The target is the ribosomal-processing cysteine protease Prp from Ezakiella.

Target sequence: MIVVTLFKNEKGFYGFRSQGHAGYDDYGKDIVCAAVSVLTHTVYRSAIVNCQLKKGDYTEKMIEDDDESLMEFISKVQSDDLDLIMRTLLEGVKSLVESYGQFVRLEMEE

Starting antibody Fv, numbered sequentially along each chain: VH: EVQLQQSGTVLARPGTSVKMSCKASGYKFKLYDIHWVKQRPGQGLEWIGSILPYNGDTNYKQKFKGKAKLTAVTSASTAYMEVNSLTNEDSAVYYCTRDIPPEGLDYWGQGTLVTVSA VL: DIQMTQTTSSLSASLGDRVTIGCRASQDINAFLNWYQQKPDGAVRLLIYYATKLHSGVPSRFSGSGSGTHFSLTISNLEQEDIGTYFCHQDFSDSQTFGSGTKLEIK

In silico complex, binder last:
Amino acid sequence: MIVVTLFKNEKGFYGFRSQGHAGYDDYGKDIVCAAVSVLTHTVYRSAIVNCQLKKGDYTEKMIEDDDESLMEFISKVQSDDLDLIMRTLLEGVKSLVESYGQFVRLEMEE
Amino acid sequence: EVQLQQSGTVLARPGTSVKMSCKASGYKFKLYDIHWVKQRPGQGLEWIGSILPYNGDTNYKQKFKGKAKLTAVTSASTAYMEVNSLTNEDSAVYYCTRDIPPEGLDYWGQGTLVTVSA
Amino acid sequence: DIQMTQTTSSLSASLGDRVTIGCRASQDINAFLNWYQQKPDGAVRLLIYYATKLHSGVPSRFSGSGSGTHFSLTISNLEQEDIGTYFCHQDFSDSQTFGSGTKLEIK
């Protein structure tokens, strides 16, 4: 099970955490893990590049081994652009939940 | 249930070192930072630093660089802090606590009392 | 380092009162401000995180407000178990800091 958590406040979305392995297929063949990974890495890179975030403007944590997987991004700076980028992740994960709901779950941390 | 169990009271002499432990249970230890906080008698809380057990990455408050050393053993779900060159100023309760962003320091150990005296 | 100022060092109130504890940061920390309670026996627990969010298991009579540099913790309907010292804390910077604490006593 992958759990994707979006972080938001009254000003909008400001980060996410993706934790776990889908368990859809073997390591290296798991299309659900691959789909979440592309979404999270794309949104991570887009937030930094397109919101012009510098070192110190965000925190990140990336863990990947056989039994644990975690990707976490939290921006210290909020903007309408960041909110839109995080909402893109939200819609992508909703789509995965609709197709692979036994392997992916969406959570909100408000 | 998340728990952080700290080692017992230490009586130490000036100039020596102390190493204290923080054993975690109830969550995936290697994924989340452990922070250490100092409290001198009758005083407030002072942040010392943090460690990510997964890779041993540390972050220290400047005044504690070289004074405190943070380590973790993931197979034992235990974080350690060593404080060297003890003086009376090091007499304090030392807390370990878990950091799970964005929630901050959500679970705390019971504290380890260190008393430094001649 | 970012300095966290709690100008009130101690505060005395009656059961059922509403109390407010202030905290000020030396620079804009957005909402990266947390509140902790330390009981007289030394036990510490998280109350409020990210300035306004209630930690799981904390009574709803606790609330946080503020952003940027000015923050408040409010305790409504004060109870005997609320005796202790309250600390604000910033985790905006890599070098984290606490306020000096506000001791709350029940008269």

All structures and binding outcomes here are computed predictions, not measurements.

The first mutant, VH L52→I/Y54→Q, is predicted to reduce affinity. In CDR-H2, VH L52 rests against target K61, while VH Y54 lies on target I63 and hydrogen-bonds to the backbone of target E64. Isoleucine only grazes the lysine, and glutamine keeps the I63 contact without the hydrogen bond. Nearby VH L31 also loses contacts, which new salt bridges to target K61 and R17 apparently cannot offset. The parent sequence stays.

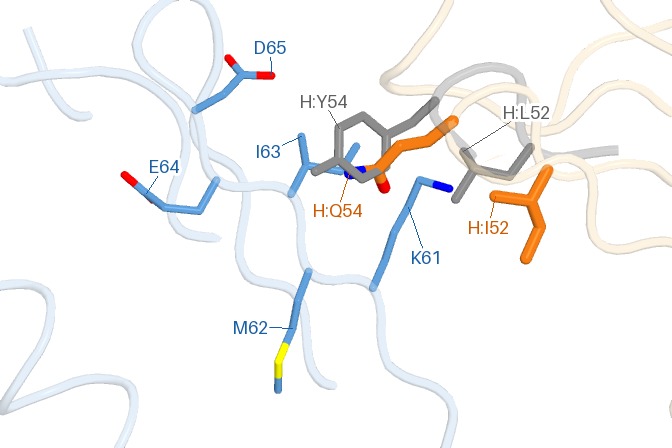
VH L52→I/Y54→Q beside target K61 to D65, with old side chains in gray, new ones in orange and target residues in blue. Each close-up shows one of several predicted models, with close polar atoms joined by dashes; the text counts only contacts that most of the models share.

VH I100→V/VL S93→E, in the two CDR3 loops, favors binding in the model. Before and after, VH position 100 just brushes target R17, and VL position 93 just brushes target K76. The contacts do not explain the gain, and neither change can be credited alone. This mutant becomes the parent sequence.

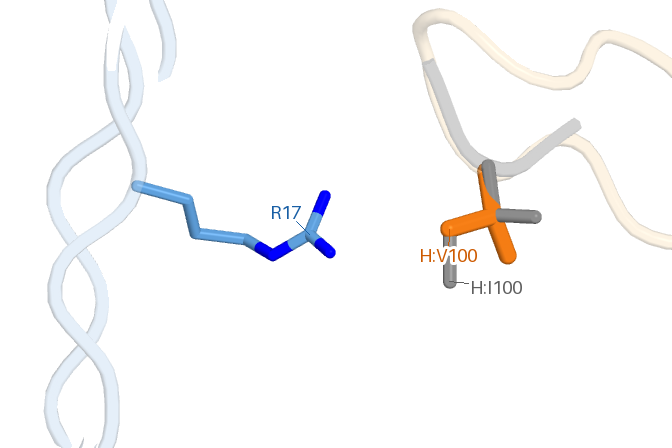
VH I100→V beside target R17.

The binder with VL H55→Y is expected to roughly match the parent sequence. Neither histidine nor tyrosine makes a lasting target contact from this CDR-L2 position, which probably explains the tolerance. The change is not kept.

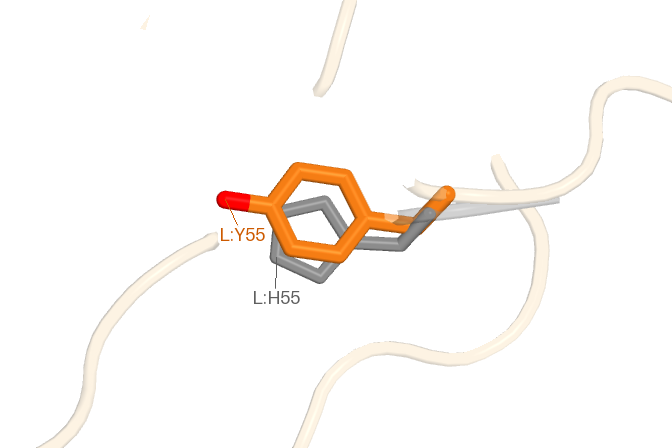
VL H55→Y, with no target residue close enough to draw.

The prediction for VH Y54→P/V100→L is a large loss of affinity. In the parent sequence, VH Y54 covers target I63 and D65 and bonds to the E64 backbone, while VH V100 skims target R17. The mutant cannot be placed reliably, so its contacts are unknown. Proline removes the aromatic ring and constrains the loop, a plausible cause, but the leucine may contribute. Both are discarded.

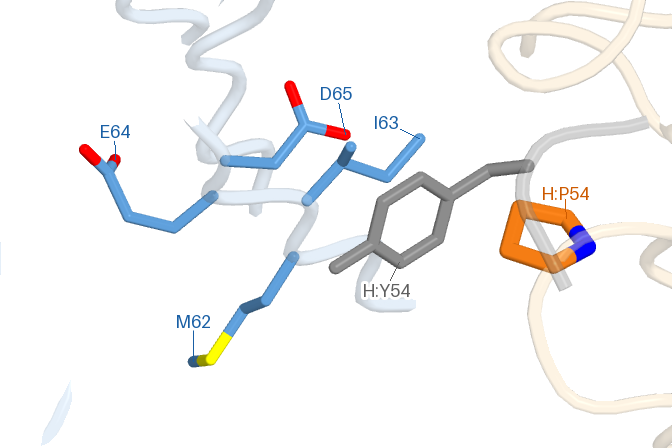
VH Y54→P beside target M62 to D65.

VL Y50→F, in CDR-L2, has little influence on predicted binding. The tyrosine lies against target N9 and Y14 and hydrogen-bonds to N9. Phenylalanine preserves the packing but lacks the hydroxyl, suggesting that this hydrogen bond adds little. The parent sequence is unchanged.

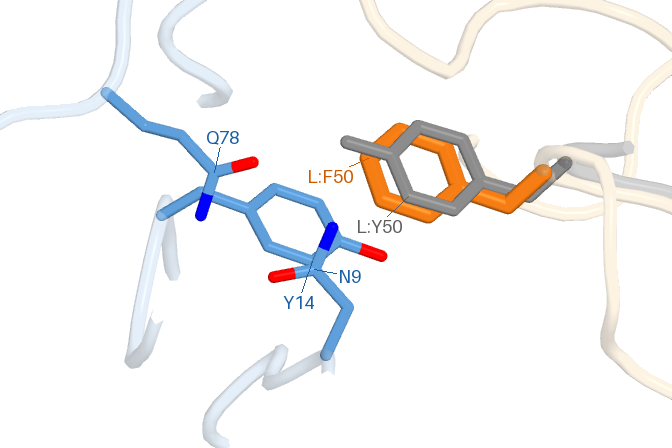
VL Y50→F with target N9, Y14 and Q78.

The binder with VH L52→I/VL Y49→I is predicted to fall far below the parent sequence. VH L52 normally touches target K61 and I63, and the framework residue VL Y49 both leans on and hydrogen-bonds to target E109. No dependable complex emerges for the mutant. Isoleucine cannot supply the tyrosine's hydrogen bond, and its branching may fit poorly at VH position 52, but the two effects cannot be separated. Neither change is kept.

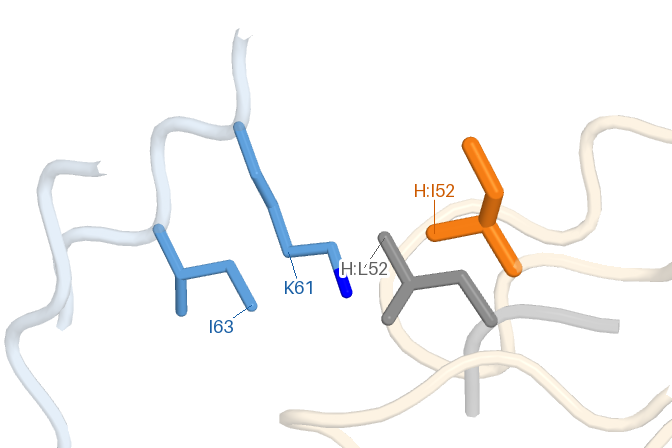
VH L52→I with target K61 and I63.

VL Y50→S is predicted to enhance affinity. Serine gives up the tyrosine's contacts with target N9 and only grazes target Y14, and VL K53 loses a hydrogen bond to that same target tyrosine. However, VL N30 gains hydrogen bonds to target K11 and Q78. Since phenylalanine was neutral here, removing the ring may be what lets CDR-L1 settle against these target loops. The serine joins the parent sequence.

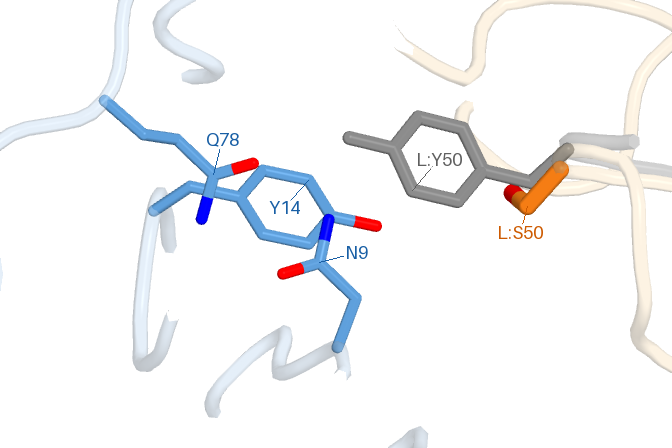
VL Y50→S with target N9, Y14 and Q78.

VH L31→R, in CDR-H1, strongly disfavors binding in the model. The leucine nestles among target I63, E68 and L70, with its backbone bonded to target K61. Arginine keeps the backbone bond and the L70 contact and forms a salt bridge with target E68, but leaves I63. Meanwhile VH K28 loses its own bridge to E68, and VH Y32 its hydrogen bond to target Q19. The change seems to trade hydrophobic packing for a charge pair the binder already had, and it is dropped.

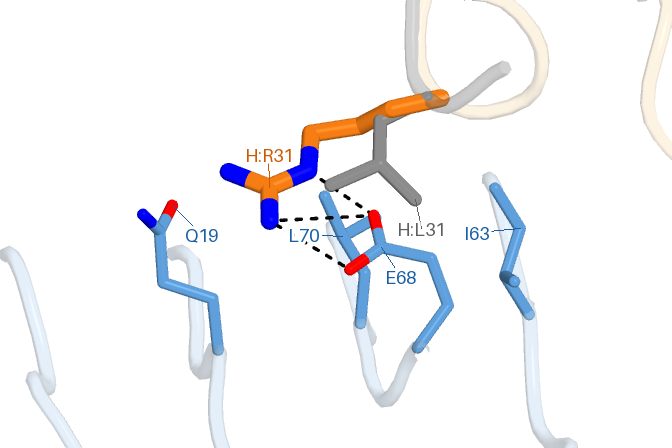
VH L31→R among target Q19, I63, E68 and L70.

The binder with VH V100→A/VL E93→S is expected to outbind the parent sequence. Both positions lose their faint contacts, with target R17 and K76 respectively. VH P102 now reaches target E109, although VH Y32 has no hydrogen bond to target Q19. A smaller residue may help CDR-H3 seat itself, but the alanine is not tested apart from the return to serine. Both changes are carried forward.

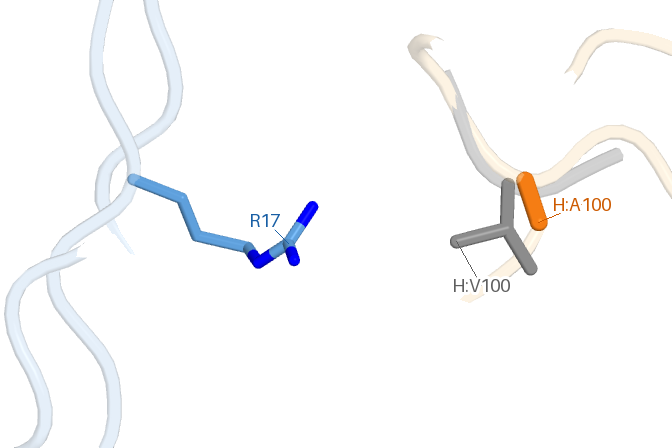
VH V100→A beside target R17.

For VL D91→G, the computed result is reduced affinity. This CDR-L3 aspartate hydrogen-bonds to target K76 through its backbone. Glycine has the same backbone groups yet makes no steady contact, perhaps because the loop becomes more flexible. VL K53 also loses its salt bridge to target E109, while VH P101 gains contact with target I74. The aspartate stays.

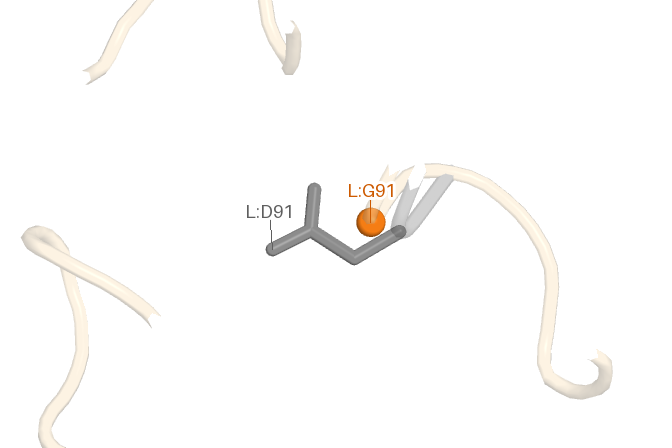
VL D91→G, with no target residue near enough to show.

VH L31→F/L52→D disfavors binding in the prediction. Phenylalanine keeps the leucine's contacts with target I63 and E68 and adds L70, but the backbone bond to target K61 disappears. Aspartate replaces packing against K61 with a salt bridge. Nearby, VH Y54 bonds to target D65 instead of the E64 backbone. The new polar pairings apparently fail to repay the lost ones, and the parent sequence stands.

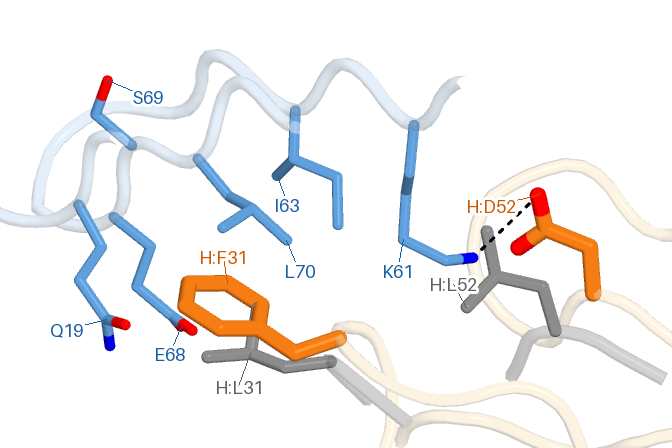
VH L31→F/L52→D with target Q19, K61, I63 and E68 to L70.

The binder with VH Y54→G is predicted to underperform the parent sequence. Glycine scarcely reaches target I63 and loses the tyrosine's bond to the target E64 backbone. VH N55 picks up a bond to the target M62 backbone, but farther away VL Y49 loses its bond to target E109. This lone change suggests that the tyrosine side chain matters in its own right, and it is retained.

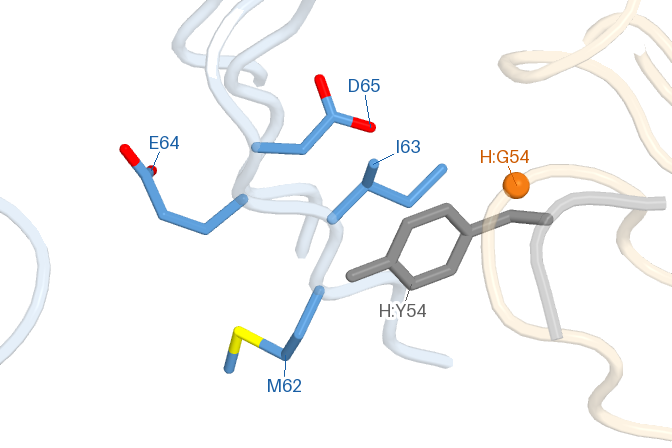
VH Y54→G beside target M62 to D65.

VH L31→F on its own is modelled as affinity-reducing. The ring keeps the leucine's contacts with target I63 and E68, adds Q19, D65 and L70, and this time the backbone bond to target K61 survives. However, VH K30 no longer lies against target E68. Touching more of the target need not mean fitting it better: like arginine, phenylalanine may be too large here. Leucine remains.

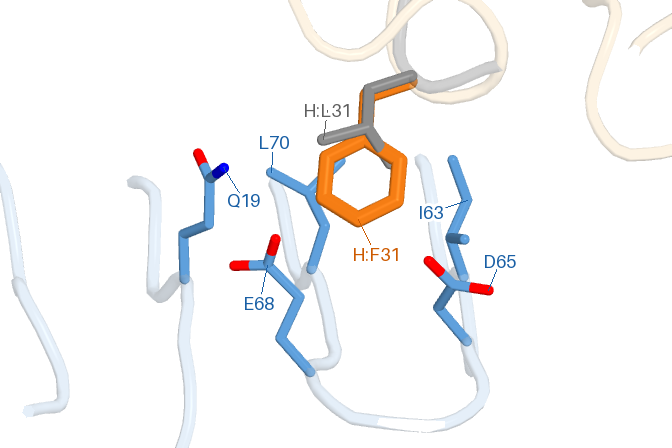
VH L31→F among target Q19, I63, D65, E68 and L70.

VL F92→G, in CDR-L3, greatly weakens predicted binding. The phenylalanine lies against target K76 and bonds to it through the backbone, whereas glycine makes only glancing contact. VL N30 also loses its bond to target Q78, and VL Y49 lets go of target E109. A ring suits the long hydrocarbon stem of lysine, and its removal may loosen the wider VL interface. The change is discarded.

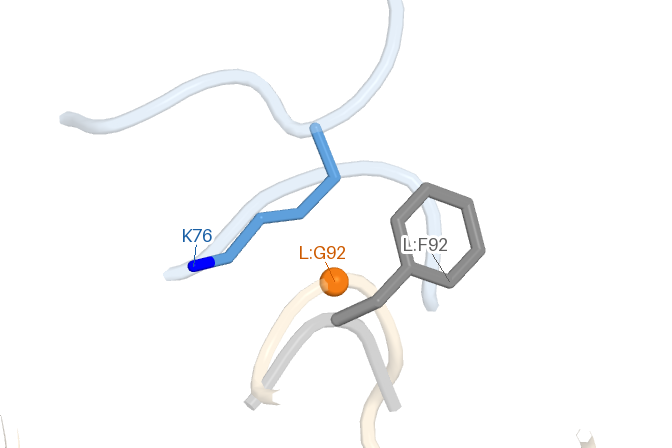
VL F92→G beside target K76.

The binder with VL N30→T/F32→Y is expected to bind far more weakly than the parent sequence. In CDR-L1, the asparagine hydrogen-bonds to target K11, Q78 and the K76 backbone, and the shorter threonine makes none of these bonds. The phenylalanine contacts target Y14, I74 and K76, but tyrosine keeps only K76. VH P102 and VL Y49 also lose target E109. Either the missing amide or the added hydroxyl could be responsible, and neither change is kept.

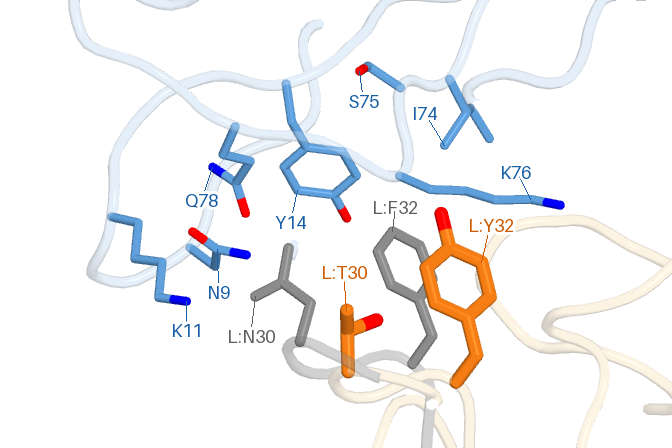
VL N30→T/F32→Y with target N9, K11, Y14, I74 to K76 and Q78.

The prediction for VH L52→Y/Y54→K is sharply reduced affinity. The changes replace the leucine against target K61 and the tyrosine that engages target I63 and the E64 backbone. The mutant's position on the target is too uncertain to read contacts from. Added bulk at one site or the lost ring at the other could be the cause, and the parent sequence stays.

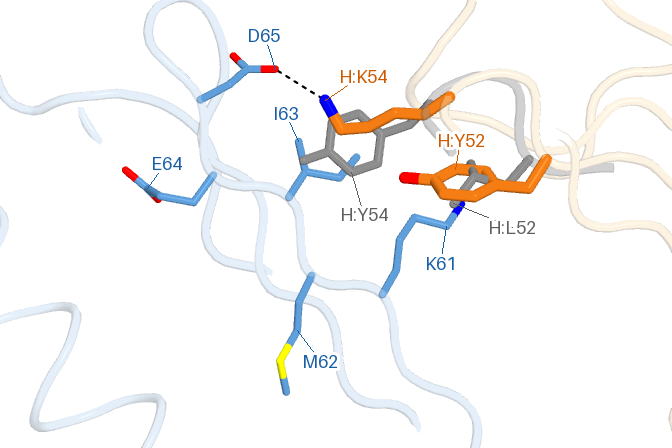
VH L52→Y/Y54→K beside target K61 to D65.

The best design overall differs from the start by VH I100→A/VL Y50→S. It has a confidently modelled interface and is predicted to bind far better than the starting Fv.

Final sequence: VH: EVQLQQSGTVLARPGTSVKMSCKASGYKFKLYDIHWVKQRPGQGLEWIGSILPYNGDTNYKQKFKGKAKLTAVTSASTAYMEVNSLTNEDSAVYYCTRDAPPEGLDYWGQGTLVTVSA VL: DIQMTQTTSSLSASLGDRVTIGCRASQDINAFLNWYQQKPDGAVRLLIYSATKLHSGVPSRFSGSGSGTHFSLTISNLEQEDIGTYFCHQDFSDSQTFGSGTKLEIK

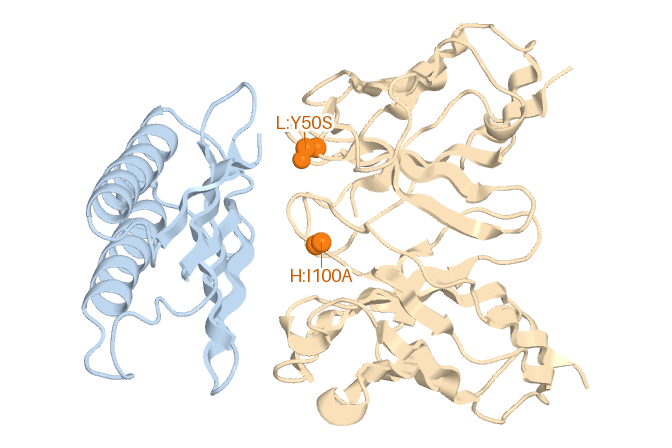
The whole final complex, with the target in pale blue, the binder in pale orange and side chains that differ from the start as orange spheres.

Along target K61 to E68, the predictions favor a medium-sized hydrophobic leucine at VH 31 and tyrosine at VH 54, both against target I63. Lysines at VH 28 and 30 pair with target E68 and D65. Leucine at VH 52 and the CDR-H3 prolines, which meet target F7, R17 and E109, complete the VH surface, though none is tested alone.

Around target K76, the predictions favor phenylalanine at VL 92 and aspartate over glycine at VL 91. The best design also keeps the amide of VL N30 and the ring of VL F32 there, and holds target E109 with VL Y49 and K53. A small side chain is preferred at VL 50 and, less certainly, at VH 100.

The modelled results argue against larger residues at VH 31, glycine at VH 54, VL 91 or VL 92, and giving up close packing for a new salt bridge.